# Antibody substitutions at the surface of a Bacteroides DUF7716 protein

The starting design was an antibody Fv seated on an acidic face of a DUF7716 domain-containing protein from Bacteroides. All structures and binding outcomes here are computed predictions; nothing was made or assayed.

Target: MKEFGTIGDLINAYKAIPCDAYIYCSKSVIETENLENGKYLVIESEEEDGYVETEDGEVPKQAYDLGMSSLVDVETFKDILSFQYKLNPKTLYKDCIKAIEYYLSNDDFLDE

Starting design: VH: QVQLQESGPGLVKPSETLSLTCTVSGFTKSLGGRHWVRQAPGKGLEWLGVINKKGDAYYNTPFTSRLTISVDTSKNQFSLKLSSVTAADTAVYYCARKGPDGLNHWGQGTLVTVSS VL: EIVLTQSPDFQSVTPKEKVTITCRASQSVSRYLHWYQQKPDQSPKLLIKHASRLKSGIPSRFSGSGSGTDFTLTINSLEAEDAATYYCQQQRGTPWTFGQGTKLEIK

The two are predicted to dock like this:
């Protein structure tokens, strides 16, 4: 289980994060619809210690106890960012944010 | 508990416009999109389109000329208009919201019959 | 557009049997394929996400597998309440598409 203080920390680590994991976020990220307004938690599937049903889906007890909501699985998060870097190797932080927000809002990958 | 409810006329005449509204209630600030799906009697599920909170909509190819999806975030509502309907548009219409886990929240569905 | 083709369209089944339903995509969807269950007169219910991840509260007799173009939903010991129509759905790109459905009925 690994904590990230900002979305930027999570983006910078995206290649190193284990694929068989899920990303959780502070409820403030969801409530304000702003990726920069909270913290992040990555829990590997083998570290999950049971699920609590919430209004926004199920979360492991550790994420629930920290007031976290489900965001996206790591493999999808890696795909979002990898696709952007393939399109433009000089992809900027703001472009990463745009691509993540686009996927979360539109249920599709940002094409350009 | 997130709840979705479709509302609108159950009977529409051919060539007219089918109009439905989905009202979302409950404690969600989900980032996911707002979807419409339909199911003709005895048939499978057909995805119609999606709209984000900013009003950007994407439609299934057969519907691009007839379908408009709109959103009113102040009322926590999103709507569907399908113009120039025929009997082939008779279906149960579902609204749905994507959460982090796919289409997690579905309305009960409303039957719309296109008949003279 | 990505076409999803399910097999079979219909199957009459006996409780306790193992049931296998397939979904084939016209092009790769990677793992972005979901399975839904729809009982008569009910809305669809998400069953399996991302090919193989079972949604919380879904019985462990359900499992999913596959990646790319070929996917399988398995019910390892069918129960009477599993009589329903099952749909695969891809989320690799818009337009989203559903398979035509597989109806399971109890003998």
């Amino acid at each position: 289980m690994k904590e990230f203080g900002t979305i930027g920390d999570l983006i910078n680590a995206y290649k190193a994060i284990p694929c068989d994991a899920y990303i959780y976020c502070s409820k403030s990220v969801i409530e304000t619809e702003n990726l920069e307004n909270g913290k992040y938690l990555v829990i590997e599937s083998e570290e999950e210690d049971g699920y609590v049903e919430t209004e926004d889906g199920e979360v492991p007890k550790q994420a629930y106890d920290l007031g976290m909501s489900s965001l996206v699985d790591v493999e999808t998060f890696k795909d979002i960012l990898s696709f952007q870097y393939k399109l433009n190797p000089k992809t900027l932080y703001k472009d990463c944010i745009k691509a993540i927000e686009y996927y979360l809002s539109n249920d599709d990958f940002l094409d350009e | 508990q997130v709840q979705l409810q479709e509302s609108g006329p159950g009977l529409v005449k051919p060539s007219e416009t089918l109009s439905l509204t989905c009202t979302v209630s409950g404690f969600t600030k989900s980032l996911g999109g707002r979807h419409w799906v339909r199911q003709a009697p005895g048939k499978g599920l057909e995805w119609l389109g999606v709209i984000n909170k900013k009003g950007d909509a994407y439609y299934n190819t057969p519907f691009t000329s007839r379908l408009t999806i709109s959103v009113d975030t102040s009322k926590n509502q999103f709507s569907l208009k399908l113009s120039s309907v025929t009997a082939a548009d008779t279906a149960v219409y579902y609204c749905a919201r994507k959460g982090p886990d796919g289409l997690n929240h579905w309305g009960q569905g409303t039957l719309v019959t296109v008949s003279s | 557009e990505i076409v999803l083709t399910q097999s079979p369209d219909f199957q009459s089944v006996t409780p306790k049997e193992k049931v296998t339903i397939t979904c084939r995509a016209s092009q790769s969807v990677s793992r972005y394929l979901h399975w839904y269950q729809q009982k008569p007169d009910q809305s669809p219910k998400l069953l399996i996400k991302h090919a193989s991840r079972l949604k919380s509260g879904i019985p462990s007799r359900f499992s999913g597998s596959g990646s790319g173009t070929d996917f399988t939903l398995t019910i390892n010991s069918l129960e009477a309440e599993d009589a329903a129509t099952y749909y695969c759905q891809q989320q690799r790109g818009t337009p989203w598409t559903f398979g035509q459905g597989t109806k399971l009925e109890i003998k």

Numbering is sequential along each chain. Antibody residues are labelled heavy or light, and all others are the target's.

Heavy Gly32 and Gly33 formed main-chain hydrogen bonds with target Leu104 and Ser105. Nearby, target Asp107 was surrounded by heavy Gly33, His35 and Lys98 and light Trp96. Light Arg31 and Tyr32 met an acidic patch comprising target Asp73, Glu75 and Asp79. Each trial modified the best design so far, called the incumbent.

## Heavy Asp101→Gly + light Tyr32→Phe

This pair scored far below the starting design and was dropped. Light Tyr32, in CDR-L1, had rested against target Thr76 and Phe109 and hydrogen-bonded to Asp79, while heavy Asp101, in CDR-H3, only grazed Tyr22. The variant could not be placed reliably. Loss of the tyrosine hydroxyl or a loop loosened by glycine could each have been responsible.

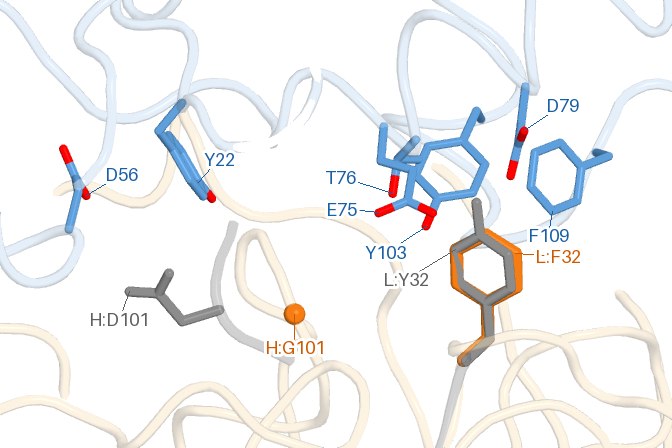
Light Tyr32→Phe and heavy Asp101→Gly overlaid on the earlier pose, with old side chains gray, new ones orange and target residues, including Tyr22 and Asp79, blue. The close-ups each come from a single predicted structure, whose polar contacts are dashed; the text counts only contacts that most of the models share.

## Heavy Lys98→Gly

Glycine at this CDR-H3 position was also far inferior by the score. The lysine had lain against target Asp107 in a salt bridge, and without it no dependable binding mode emerged. In this background, the enclosed carboxylate may have needed a countercharge.

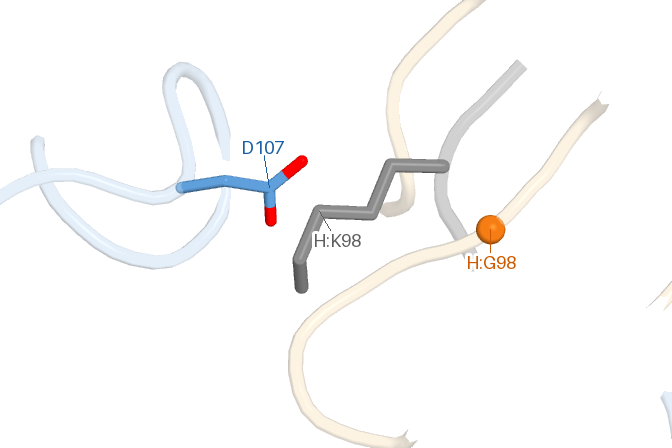
Heavy Lys98→Gly beside target Asp107.

## Heavy Leu31→Trp + light Trp96→Leu

Together these scored about level with the starting design, which remained the incumbent. In CDR-H1, tryptophan kept the leucine's contacts with target Ile30, Glu33 and Leu104 and added Val29, Leu35, Leu71 and Ser105. In CDR-L3, leucine gave up the packing against Asp107 and the hydrogen bond to its backbone. A gain and a loss may have cancelled.

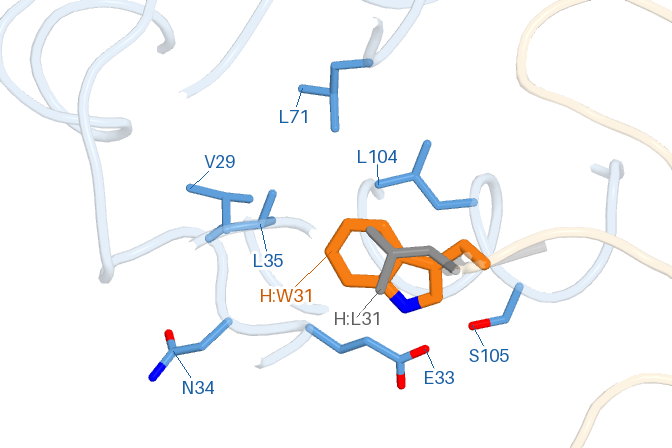
Heavy Leu31→Trp among target Val29, Glu33, Leu35, Leu71 and Leu104.

## Heavy Asn104→Leu + light Arg53→Trp

This variant scored far above the starting design and became the incumbent. Light position 53, in CDR-L2, exchanged a hydrogen bond to target Ser45 for packing against Asp20. Heavy position 104, in CDR-H3, made no persistent target contact in either form. Elsewhere, new hydrogen bonds linked heavy Thr28, Ser30 and Lys98 to target Asp56, Glu33 and Tyr103, respectively, while heavy Leu31 lost its packing. The benefit may have been indirect, and neither substitution could be credited alone.

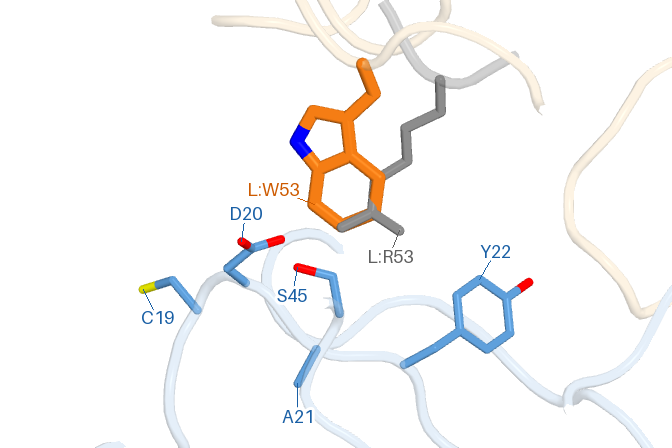
Light Arg53→Trp near target Asp20, Tyr22 and Ser45.

## Light Arg92→Ile

Isoleucine here scored below the incumbent. The CDR-L3 arginine had leaned on target Phe83 and Phe109 while forming a salt bridge with Asp111; isoleucine merely brushed Asp108 and Phe109. Although hydrophobic, it apparently lacked the reach to cover the rings, and it offered no charge.

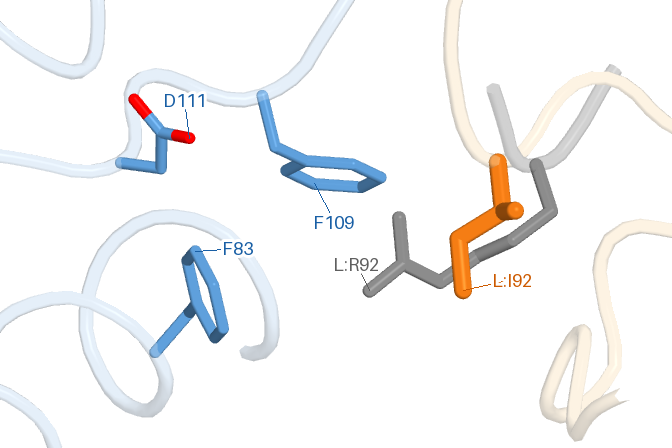
Light Arg92→Ile with target Phe83, Phe109 and Asp111.

## Light Thr94→Arg

This CDR-L3 substitution was superior by the score and was carried forward. Threonine had packed against and hydrogen-bonded to target Asp108. Arginine kept the packing, formed a salt bridge there and extended a hydrogen bond to Tyr102. Its length and charge probably explained the gain, although CDR-H1 contacts also rearranged.

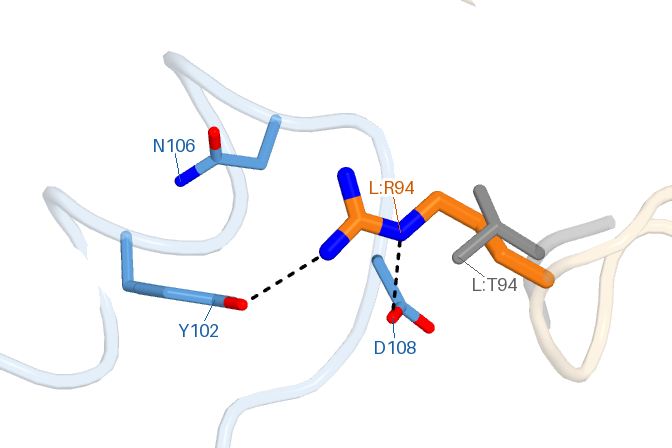
Light Thr94→Arg with target Tyr102, Asn106 and Asp108.

## Heavy His35→Ala

The alanine variant scored far below the incumbent. Histidine, at the end of CDR-H1, had hydrogen-bonded to target Asp107, which a methyl group cannot do. The complex could no longer be modelled with confidence, perhaps because truncation both removed that bond and left a cavity.

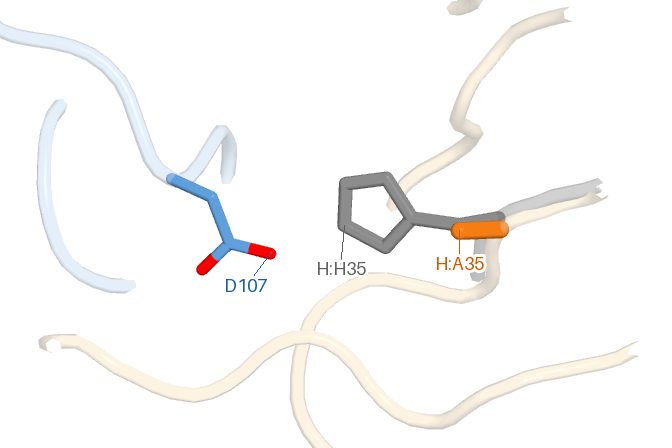
Heavy His35→Ala overlaid on the earlier pose beside target Asp107.

## Heavy Lys98→Gly + light Trp53→Arg

This combination scored above the incumbent and replaced it. The restored light Arg53 lay against target Tyr22 and paired with Glu48, whereas tryptophan had by then been resting on Glu75. Heavy Lys98 had hydrogen-bonded to target Tyr103 and packed against Asp107; glycine scarcely reached Asp107. The antibody also shifted, bringing heavy Val2 and Phe27 onto target Glu55.

The same glycine had been very costly in the starting design, which also had light Arg53. Heavy Leu104, light Arg94 or both therefore seem to have made it tolerable. Consistent with this, the lysine had already lost its salt bridge before this trial.

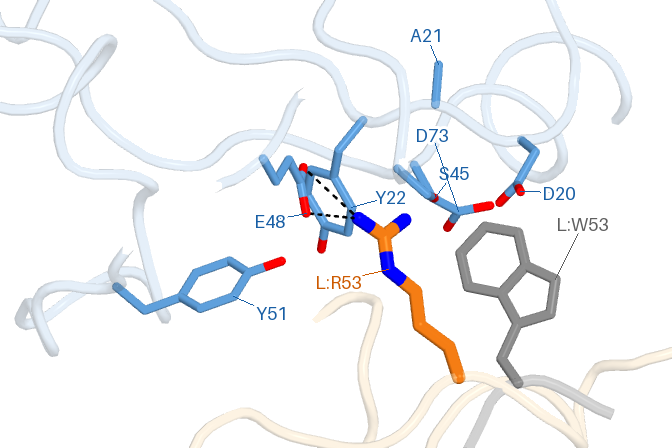
Light Trp53→Arg near target Tyr22, Ser45 and Glu48.

## Heavy Gly32→Ser + heavy Asp101→Phe

By the score, this pair was far inferior. Serine preserved the main-chain bond to target Leu104. Phenylalanine packed against Tyr22 and Asp73, removing a close approach of negative charges but sacrificing the aspartate's hydrogen bond to Tyr22. Light Arg53 and Lys55 also lost their salt bridges to target Glu48 and Glu53. These polar losses may have outweighed the relief of repulsion, though either substitution could have disturbed the fit.

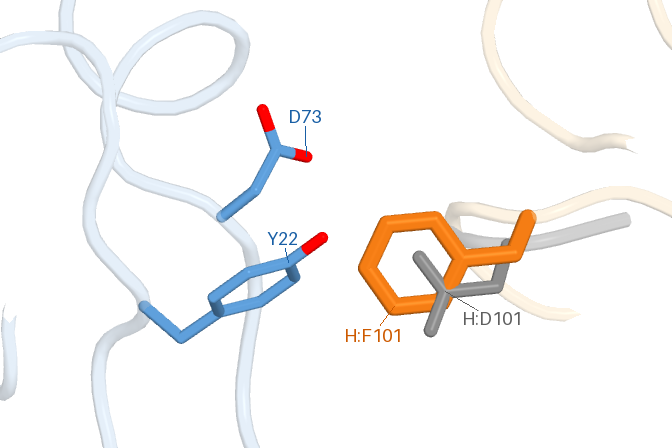
Heavy Asp101→Phe with target Tyr22 and Asp73.

## Heavy Gly33→Thr + heavy Asn52→Arg

These substitutions scored far below the incumbent. The backbone of heavy Gly33 had hydrogen-bonded to target Asp107, and heavy Asn52, in CDR-H2, to Asn106. No reliable placement was found for the variant. Both replacements were larger, so crowding against this target loop was a plausible cause.

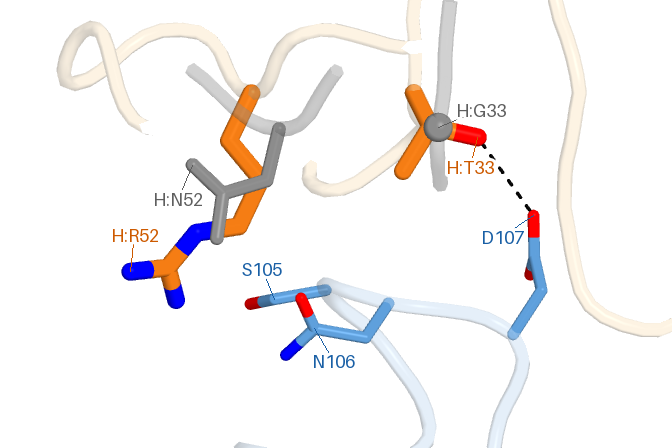
Heavy Gly33→Thr and heavy Asn52→Arg beside target Ser105, Asn106 and Asp107.

## Light Lys49→Phe

This framework substitution was inferior by the score. Lysine had formed a salt bridge with target Glu58, whereas phenylalanine found no lasting partner. The neighbouring bridges from light Arg53 and Lys55 vanished too, and gains elsewhere did not compensate. The lysine may have helped hold CDR-L2 against the target's glutamates.

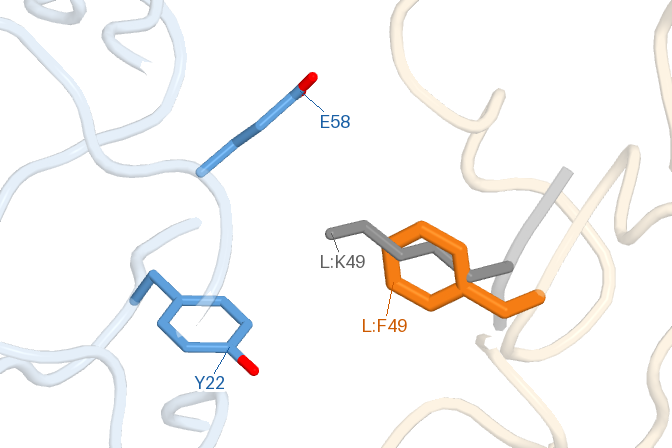
Light Lys49→Phe near target Tyr22 and Glu58.

## Heavy Lys29→Asn + light Lys55→His

The score was essentially unchanged by this pair, and the incumbent stayed. Heavy position 29, in CDR-H1, moved its packing from target Glu31 to Ile30. Light position 55, in CDR-L2, lost its salt bridge to Glu53, and heavy-chain contacts with Glu55 also lapsed. That bridge thus appeared dispensable, at least in this combination.

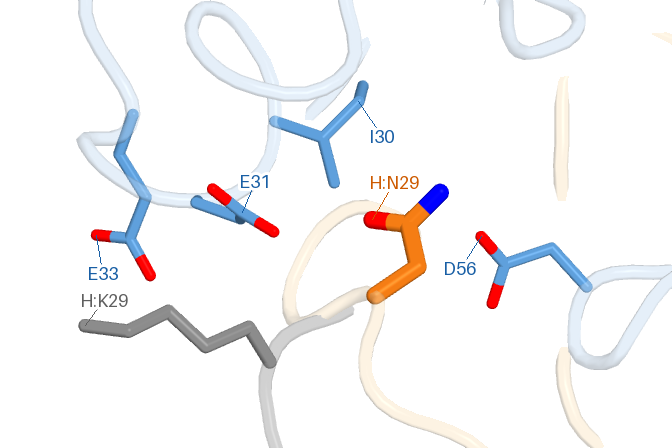
Heavy Lys29→Asn near target Ile30 and Glu31.

## Light Arg31→His

Histidine scored on a par with arginine and was not adopted. At this CDR-L1 position it replaced salt bridges to target Asp73 and Glu75 with hydrogen bonds, while retaining the bond to Thr76 and the packing against Glu75. Hydrogen bonding seemed sufficient here without a full positive charge.

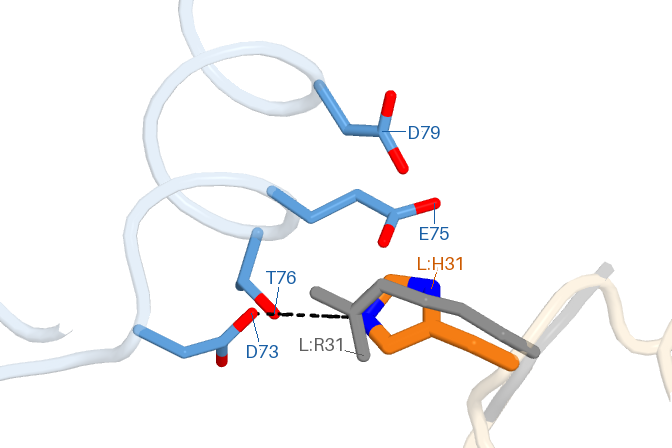
Light Arg31→His with target Asp73, Glu75 and Thr76.

## Heavy Gly26→Glu + light Arg31→Tyr

This variant scored below the incumbent. Heavy Gly26, in CDR-H1, had just skimmed target Glu55, and glutamate placed a like charge beside it. Tyrosine still packed against Glu75 but made none of the arginine's polar contacts. Light Arg53 also lost its hold on Tyr22 and Glu48. Repulsion, lost bonds or both could have accounted for the decline.

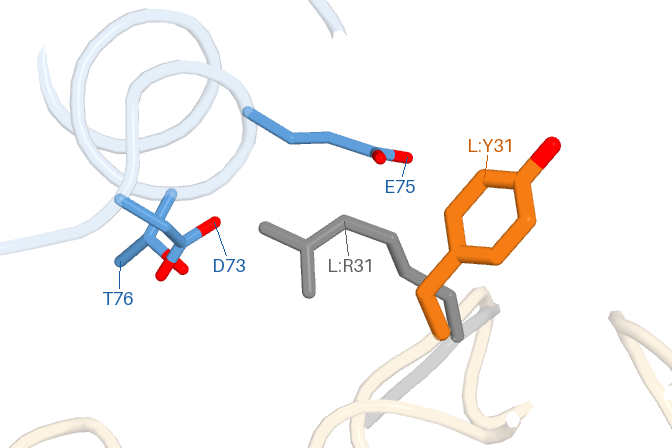
Light Arg31→Tyr with target Asp73, Glu75 and Thr76.

## Heavy Pro100→Phe + light Arg31→Tyr

This pairing was far inferior by the score. Heavy Pro100, in CDR-H3, had nestled against target Val72 and Tyr103, and light Arg31 had bridged Asp73 and Glu75. The variant's placement was too uncertain to assign contacts. Since the tyrosine had accompanied a smaller loss in the preceding trial, suspicion fell on exchanging a compact, rigid proline for a bulky ring, although that change was never isolated.

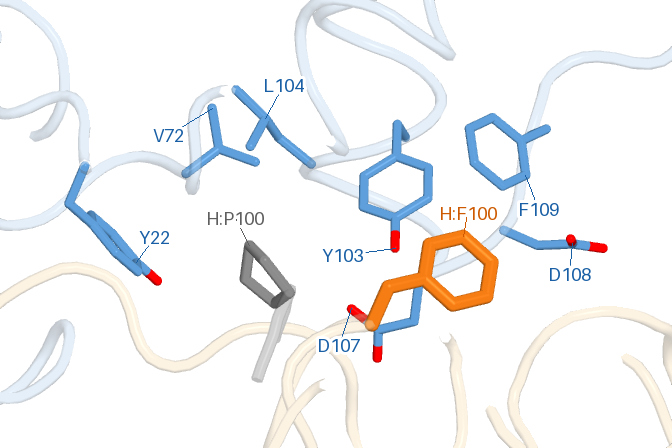
Heavy Pro100→Phe overlaid on the earlier pose near target Val72, Tyr103 and Asp107.

## The resulting design and the target's preferences

The best design carried heavy Lys98→Gly + heavy Asn104→Leu + light Thr94→Arg. It scored far above the start, and its interface was predicted with confidence.

Final design: VH: QVQLQESGPGLVKPSETLSLTCTVSGFTKSLGGRHWVRQAPGKGLEWLGVINKKGDAYYNTPFTSRLTISVDTSKNQFSLKLSSVTAADTAVYYCARGGPDGLLHWGQGTLVTVSS VL: EIVLTQSPDFQSVTPKEKVTITCRASQSVSRYLHWYQQKPDQSPKLLIKHASRLKSGIPSRFSGSGSGTDFTLTINSLEAEDAATYYCQQQRGRPWTFGQGTKLEIK

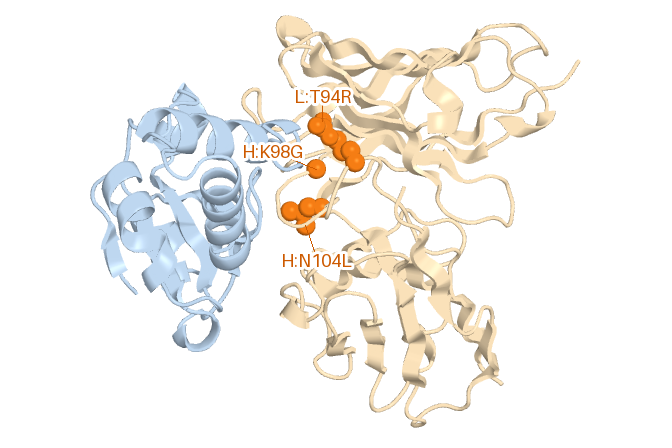
The final complex, with the target pale blue, the antibody pale orange and side chains that differ from the start as orange spheres.

The predictions favored a close polar fit around the target segment from Tyr102 to Asp108. Heavy His35 and the backbones of heavy Gly33 and Gly99 hydrogen-bonded to target Asp107, heavy Asn52 met Asn106, and compact heavy Pro100 covered Val72 and Tyr103. Long, basic side chains were preferred at light positions 92 and 94. Along the remaining acidic surface, the favored arrangement paired light Lys49 with Glu58 and light Arg53 with Glu48, with arginine or histidine at light position 31 bonding to Asp73, Glu75 and Thr76.

The predictions argued against truncating heavy His35 or making light positions 49 and 92 hydrophobic. Less certainly, because the evidence came from pairs, they disfavored added bulk at heavy positions 32, 33, 52 and 100, an acid beside target Glu55, and loss of the hydrogen bonds from heavy Asp101 and light Tyr32. Glycine at heavy position 98 was favored only in the company of heavy Leu104, light Arg53 and light Arg94.